Researcher: The target is the phosphocarrier protein HPr: MVERTVQVASSKGLHARPASLFSQAAAKSGQKVLVAKGAATPVNAASILGIISLGIEHGDELTVTVEGDNEQAVLEELAEFLTTDHDA

The starting binder is a nanobody: QVKLQESGGGLVQPGESLTLSCAVSVRIESMKMVGWYRQAPGKQREMVASILRHGIELYLDSVKGRFTVSRDNTKNTVKLQMNSLKPEDTAIYYCNAVLREDGKTYQYWGQGTQVTVSS

Backbone model:
Amino acid sequence: MVERTVQVASSKGLHARPASLFSQAAAKSGQKVLVAKGAATPVNAASILGIISLGIEHGDELTVTVEGDNEQAVLEELAEFLTTDHDA
Amino acid sequence: QVKLQESGGGLVQPGESLTLSCAVSVRIESMKMVGWYRQAPGKQREMVASILRHGIELYLDSVKGRFTVSRDNTKNTVKLQMNSLKPEDTAIYYCNAVLREDGKTYQYWGQGTQVTVSS
Repeated sequence: MVERTVQVASSKGLHARPASLFSQAAAKSGQKVLVAKGAATPVNAASILGIISLGIEHGDELTVTVEGDNEQAVLEELAEFLTTDHDA
Repeated sequence: QVKLQESGGGLVQPGESLTLSCAVSVRIESMKMVGWYRQAPGKQREMVASILRHGIELYLDSVKGRFTVSRDNTKNTVKLQMNSLKPEDTAIYYCNAVLREDGKTYQYWGQGTQVTVSS
């Protein structure tokens, strides 16, 4: 199990479209992926409804936790997705 | 300096197919993400399809099953196969690549290619 806290770079936050894409990446990774905003209860990153329920805005700190056989590589990919401004 | 050049856009009828191609001036296997965005008049630019470095493909919900993104590391190209095109797919399509270098993340864009699906 590995984790990393990143600041969300998308200038409009993790709204429905980037949230859907992020949840796809988590689901297709084949790993167990959780995300938490601040001290909030972690949600399943593969759930778009879970992601949207966190109300993630630009600059928010999001902790990504990955568990599985490929956890380090998946954590890097997901962190880079979150730190890329998809609204640029 | 990374350069992206799109080609393959055009005017088609509903239900037809197009293949977009993007030539990348550097080795694409070093990119964290490569793919395609689109922007229709009056709308925000949106990711259509992307490939993450380790091969995960991402698709906008409205294009799943119709569009396929691929990359050819030998030819340094990214392709978007667009099948069953609809008028709603009309937009300028942009190639996009994300590179991490020296601890910084860089995002590169092509100039865009127009895809028009007549009604």

How does it sit?

Modeller: All structures here, and all verdicts on binding, are computed rather than measured. Numbering is sequential along each chain, not by an antibody scheme.

CDR2 lies across HPr's helices. Its Leu52 and His54 meet target Glu77, Ile56 rests on target Lys28 and Ser29, and Leu58 covers target Gln24, Ala25 and Phe81. In CDR1, Lys32 forms a salt bridge with target Glu80, while CDR3's Gln107 reaches target Thr84 and Asp85. The framework also takes part, with Glu46 pairing with target Arg17.

Researcher: What does Leu52Phe/His54Leu do in CDR2?

Modeller: It is expected to help greatly, and becomes the best design so far. Leu52 packed only against target Glu77, whereas Phe52 also reaches Ala25 and Phe81. Leu54 gives up histidine's side-chain hydrogen bond to target Glu77, keeps the backbone one, and adds contact with Ala73. Binder Thr105 gains a hydrogen bond to target Glu80. Better coverage of nonpolar surface probably explains the gain, though neither substitution can take the credit alone.

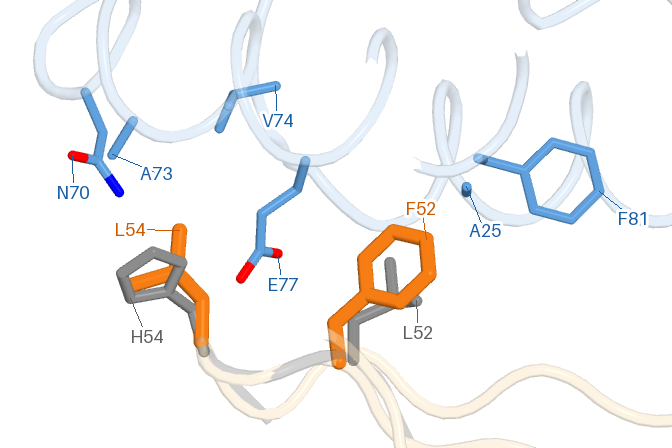
Leu52Phe/His54Leu, with old side chains gray, new ones orange, and target residues including Ala25, Ala73, Glu77 and Phe81 blue. Only one of the repeated predictions is pictured each time, with dashes for its possible hydrogen bonds; a bond that most other predictions lack is treated as absent in the text.

Researcher: And Arg53Lys/Leu58Gly in the same loop?

Modeller: That pair is expected to hurt badly and is dropped. Arg53 made a backbone hydrogen bond to target Glu77, and Leu58 filled the space among target Leu21, Gln24, Ala25 and Phe81. No reliable binding arrangement emerges. Glycine would empty that space and loosen the backbone, but Lys53 may contribute too.

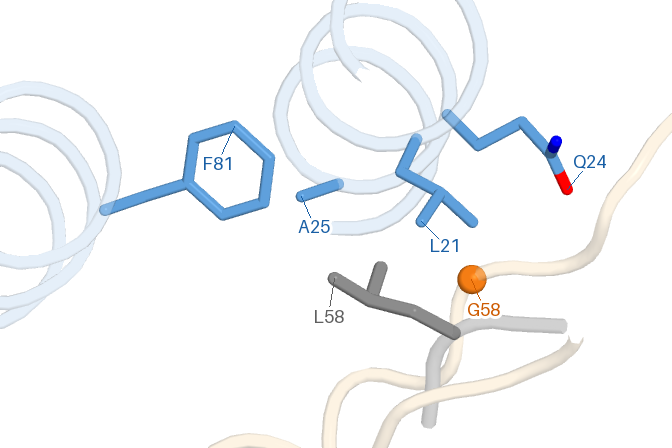
Leu58Gly beside target Leu21, Gln24, Ala25 and Phe81.

Researcher: How does Leu54Asn fare?

Modeller: It is expected to hurt a great deal, so leucine stays. Leu54 lay against target Ala73 and Glu77, and the asparagine design cannot be placed with confidence. The side chains are similar in size, which suggests that nonpolar character matters here.

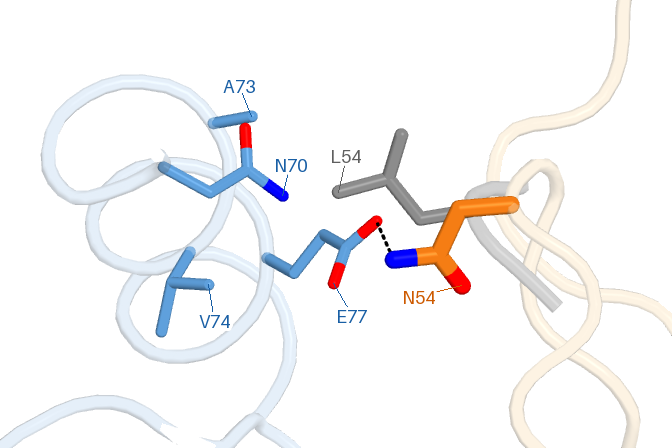
Leu54Asn near target Asn70, Ala73, Val74 and Glu77.

Researcher: What about Phe52Ser?

Modeller: Serine is expected to hurt severely. It hydrogen-bonds to target Glu77, but the ring's packing on Ala25, Glu77 and Phe81 disappears, and binder Leu58 loses target Leu21. A polar bond that competes with water seems a poor trade, and Phe52 is retained.

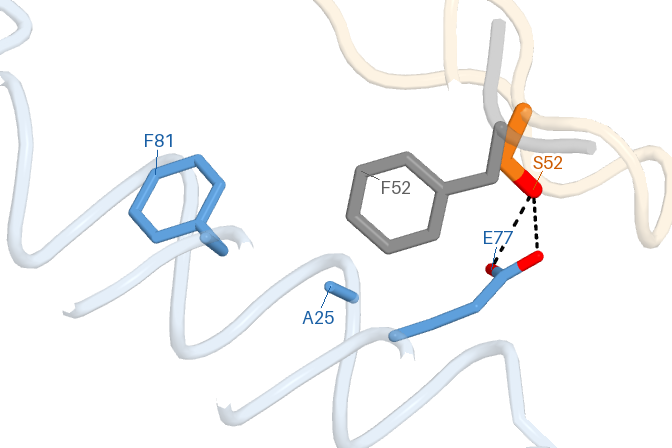
Phe52Ser with target Ala25, Glu77 and Phe81.

Researcher: What happens with Met33Asn in CDR1?

Modeller: This is expected to hurt badly and is set aside. Met33 only grazed target Phe81, Thr84 and His86, yet the new design finds no dependable placement. Such light contacts don't explain so large an effect; methionine may support the binder's own loops.

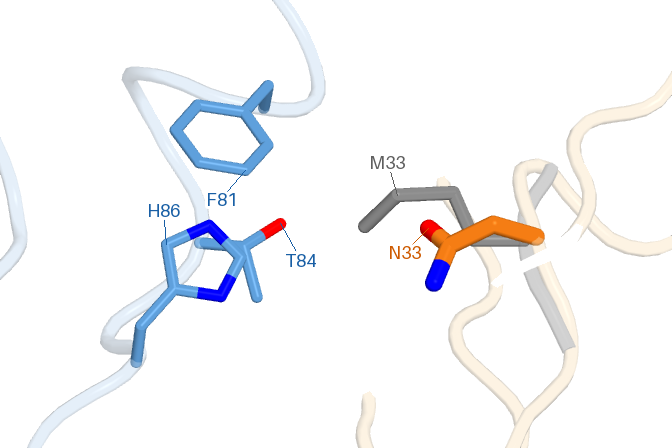
Met33Asn laid onto the earlier design's pose, near target Phe81, Thr84 and His86.

Researcher: And Tyr59Val/Arg100Tyr, spanning CDR2 and CDR3?

Modeller: Together they are expected to hurt greatly, and neither is kept. Val59 preserves the backbone hydrogen bond to target Gln24. Tyr100 still leans on target Glu80, but lacks arginine's salt bridge to it and hydrogen bond to Thr83. Binder Thr105 loses its bond to that glutamate too. Removing a complementary charge is a plausible cause, though not isolated.

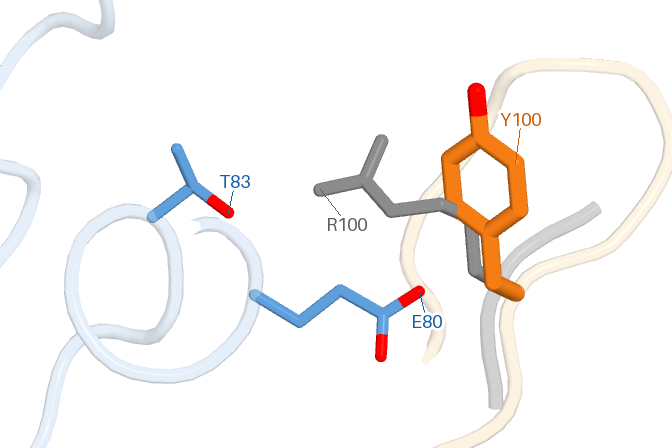
Arg100Tyr beside target Glu80 and Thr83.

Researcher: What does Thr105Val do in CDR3?

Modeller: It is expected to help, and is carried forward. Replacing the hydroxyl with a methyl trades a hydrogen bond to target Glu80 for packing against Thr84, which binder Val98 now touches as well. The valines may form a small nonpolar patch around that target threonine's methyl group.

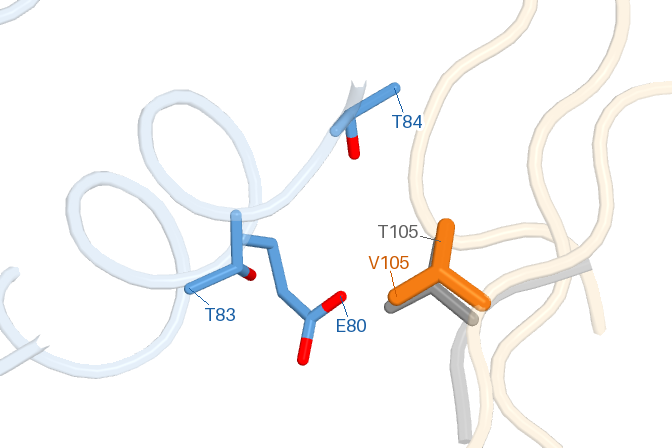
Thr105Val with target Glu80, Thr83 and Thr84.

Researcher: How about Met33Ile?

Modeller: Isoleucine is expected to hurt, so methionine remains. In the best design so far, Met33 packs against target Phe81; Ile33 merely brushes Glu80 and Phe81. Binder Phe52 also loses target Ala25, and Val105 loses target Thr84. Since asparagine fared poorly too, methionine's flexible reach may matter beyond being nonpolar.

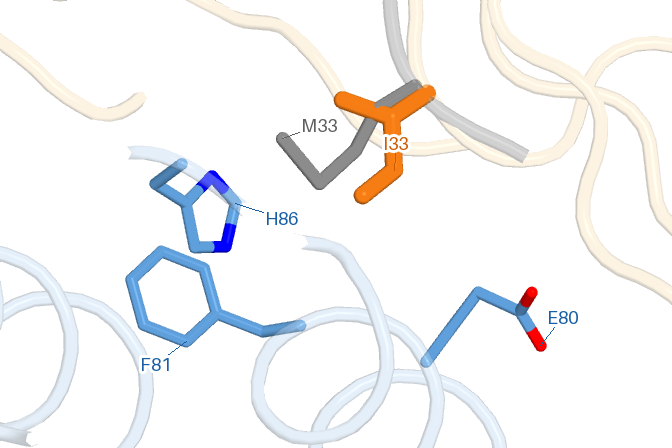
Met33Ile near target Glu80, Phe81 and His86.

Researcher: And Ile56Leu/Leu58Ile in CDR2?

Modeller: This swap is expected to help, giving a new best design so far. Leu56 still meets target Lys28 and Ser29, and Ile58 still covers target Leu21, Gln24, Ala25 and Phe81. Framework Glu46 gains packing against target Arg17. Different branching might improve the fit, but the unchanged local partners leave the reason unclear.

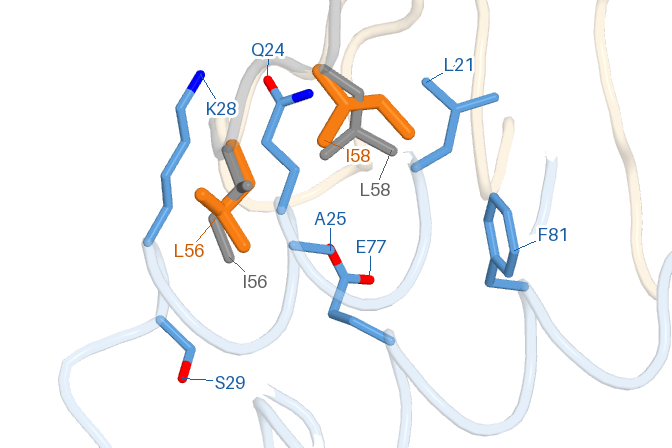
Ile56Leu/Leu58Ile among target Leu21, Gln24, Ala25, Lys28, Ser29 and Phe81.

Researcher: What comes of Ile58Tyr?

Modeller: It is expected to hurt severely, and Ile58 stays. Isoleucine nestled among target Leu21, Gln24, Ala25 and Phe81, whereas tyrosine yields no trustworthy complex. Its ring and hydroxyl are probably too bulky for a site that accepts leucine or isoleucine.

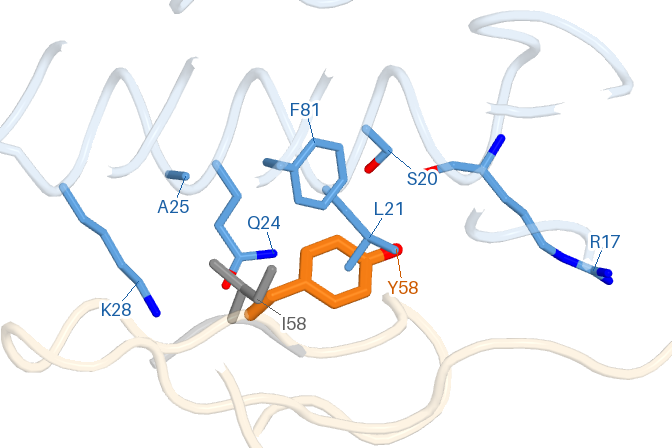
Ile58Tyr laid onto the earlier design's pose, near target Leu21, Gln24, Ala25 and Phe81.

Researcher: What about Phe52Leu/Leu54Ile?

Modeller: The pair is expected to hurt badly and is discarded. Leu52 touches target Glu77 but misses Ala25 and Phe81. Ile54 keeps packing on target Glu77, exchanges Ala73 for Val74, and loses the backbone hydrogen bond. Both positions remain hydrophobic, so shape appears to matter as well.

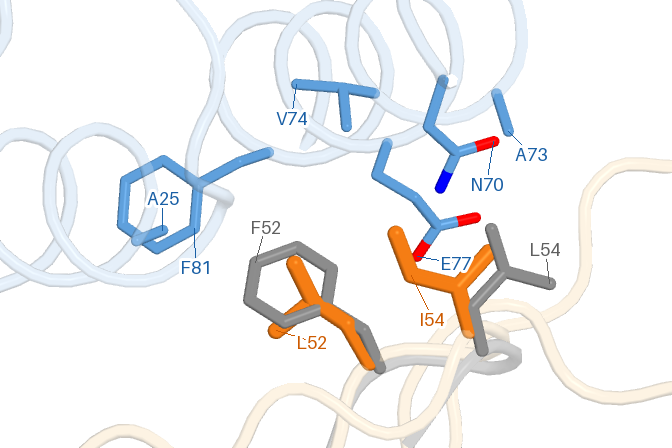
Phe52Leu/Leu54Ile with target Ala25, Ala73, Val74, Glu77 and Phe81.

Researcher: And Met33Asn/Arg53Tyr?

Modeller: These are expected to hurt greatly, so neither is adopted. Arg53 only skimmed target Glu77, while Tyr53 hydrogen-bonds to both Glu76 and Glu77, and its CDR2 neighbours gain contacts too. But Asn33 gives up methionine's packing on target Phe81 and His86. Binder Met47, Phe52 and Leu56 lose target His86, Ala25 and Lys28, respectively. The added hydrogen bonds apparently cannot repay the lost packing.

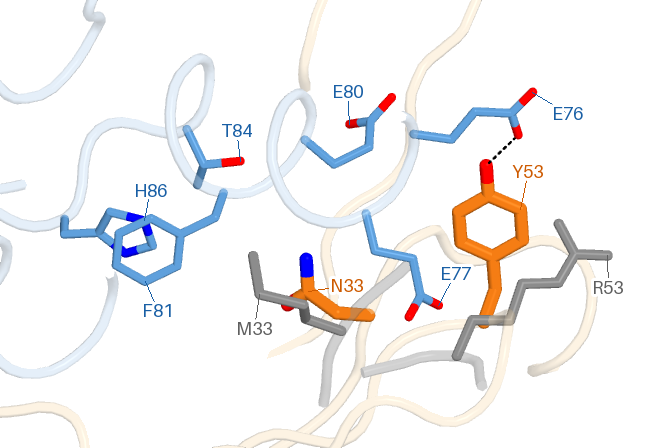
Met33Asn/Arg53Tyr near target Glu76, Glu77, Phe81 and His86.

Researcher: How does Tyr59Asn/Arg100Thr do?

Modeller: It is expected to hurt a great deal and is dropped. Asn59 keeps the backbone bond to target Gln24. Thr100 hydrogen-bonds to target Glu80, without the salt bridge or the bond to Thr83. Binder Val105 picks up target Thr83, but framework Met47 and Asp61 lose target His86 and Ser20, respectively. Either substitution could be responsible.

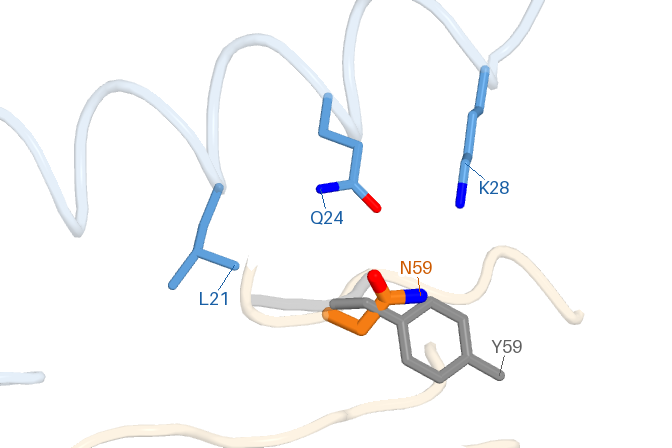
Tyr59Asn beside target Leu21, Gln24 and Lys28.

Researcher: And Tyr59Trp alone?

Modeller: Tryptophan is expected to hurt badly, so Tyr59 remains. The backbone bond to target Gln24 survives, while binder Asp61 loses its hydrogen bond to target Ser20. That hardly accounts for the size of the effect; the larger ring may disturb the neighbouring framework.

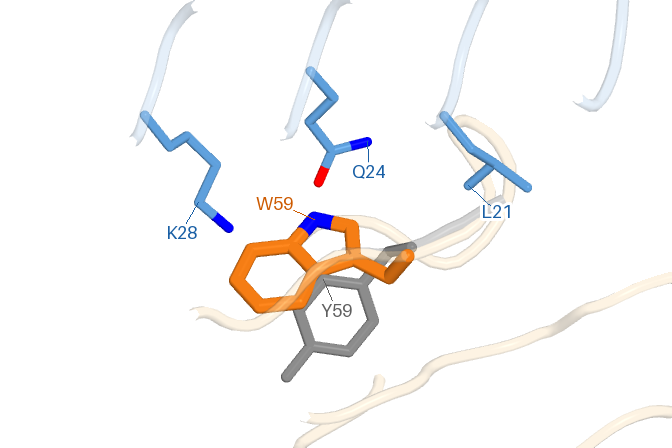
Tyr59Trp beside target Leu21, Gln24 and Lys28.

Researcher: What does Leu54Pro do?

Modeller: It is expected to hurt severely and is not kept. Packing on target Ala73 and Glu77 vanishes at this position, along with the backbone hydrogen bond, although binder Arg53 now packs and forms a salt bridge with that glutamate. Proline lacks a backbone NH and restricts the chain, so it probably reshapes the turn.

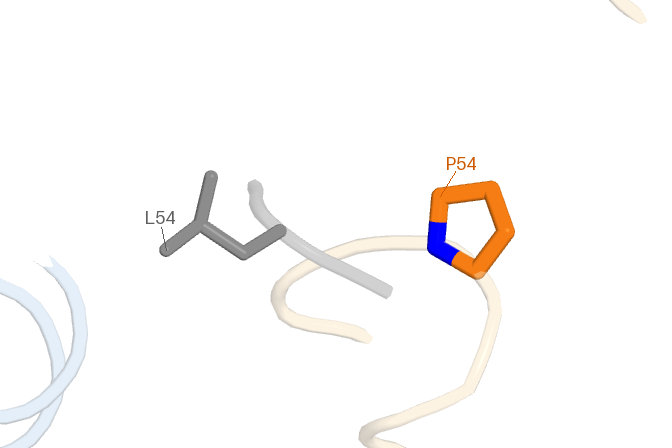
Leu54Pro, with the old binder laid onto the new pose and no target residue close enough to draw.

Researcher: What about Phe52Tyr?

Modeller: The added hydroxyl is expected to hurt greatly, leaving Phe52 in place. Tyr52 keeps target Glu77 and Phe81 but trades Ala25 for Glu80. Binder Leu56 shifts from target Lys28 to Glu77, while binder Met33 and Met47 lose target Phe81 and His86, respectively. The nonpolar spot by target Ala25 seems unable to accommodate a hydroxyl.

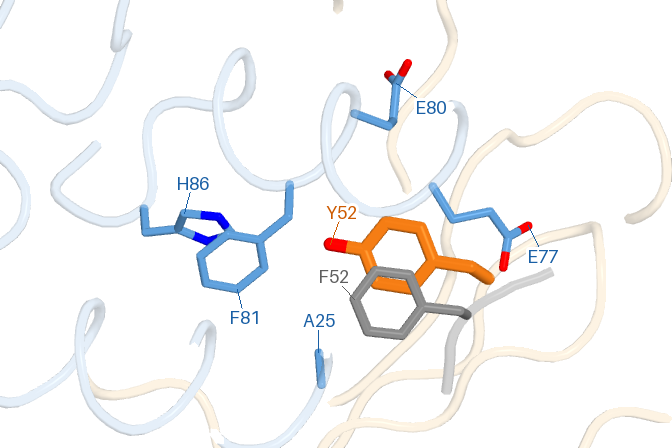
Phe52Tyr with target Ala25, Glu77, Glu80, Phe81 and His86.

Researcher: And Val98Ile/Gln107Asp in CDR3?

Modeller: That combination is expected to hurt badly and is set aside. Both original residues packed against target Thr84, and Gln107 hydrogen-bonded to the backbone of target Asp85. The new design has no convincing placement. Aspartate may be repelled by this acidic region, or isoleucine may crowd it.

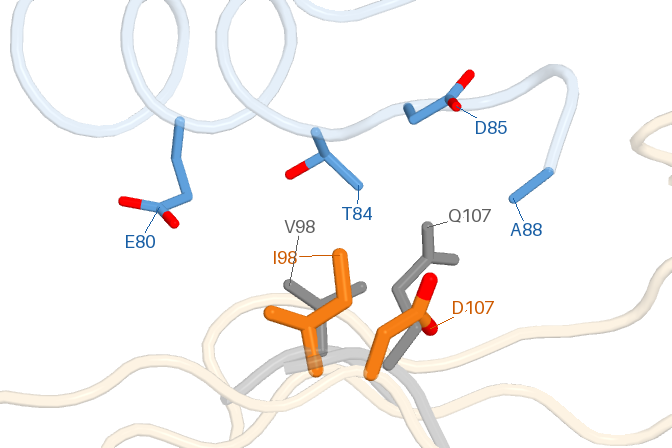
Val98Ile/Gln107Asp laid onto the earlier design's pose, near target Glu80, Thr84, Asp85 and Ala88.

Researcher: Which design is best overall?

Modeller: The one carrying Leu52Phe/His54Leu/Ile56Leu/Leu58Ile/Thr105Val. It is predicted to bind far better than the start, with a confidently modelled interface. Its sequence is: QVKLQESGGGLVQPGESLTLSCAVSVRIESMKMVGWYRQAPGKQREMVASIFRLGLEIYLDSVKGRFTVSRDNTKNTVKLQMNSLKPEDTAIYYCNAVLREDGKVYQYWGQGTQVTVSS

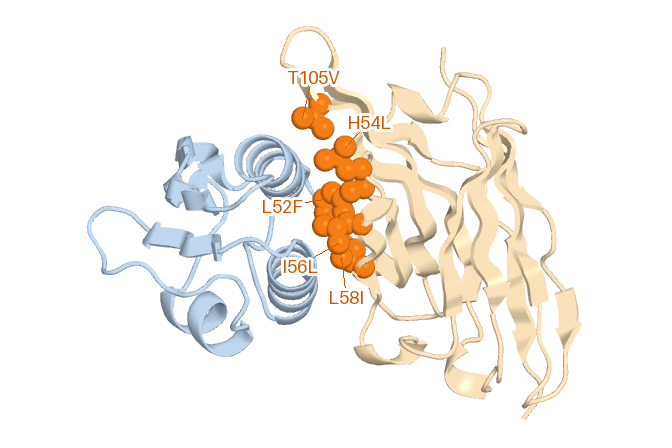
The whole final complex, with HPr pale blue, the binder pale orange, and side chains that differ from the start as orange spheres.

Researcher: So what does this target want from a binder?

Modeller: The predictions favor closely fitted nonpolar side chains in CDR2: phenylalanine at 52 reaching target Ala25 and Phe81, leucine at 54 with its backbone bond to target Glu77, and medium aliphatic residues at 56 and 58, preferably leucine and isoleucine together. Around these they favor flexible Met33, and Val105 beside Val98 against target Thr84. They also favor keeping Tyr59, positively charged Arg100 opposite target Glu80, and neutral Gln107, though the last two were changed only in pairs.

They argue against polar replacements at binder positions 33, 52 and 54, proline at 54, and very small or bulky residues at 58. Above all, they disfavor giving up well-fitted packing for an extra hydrogen bond or salt bridge.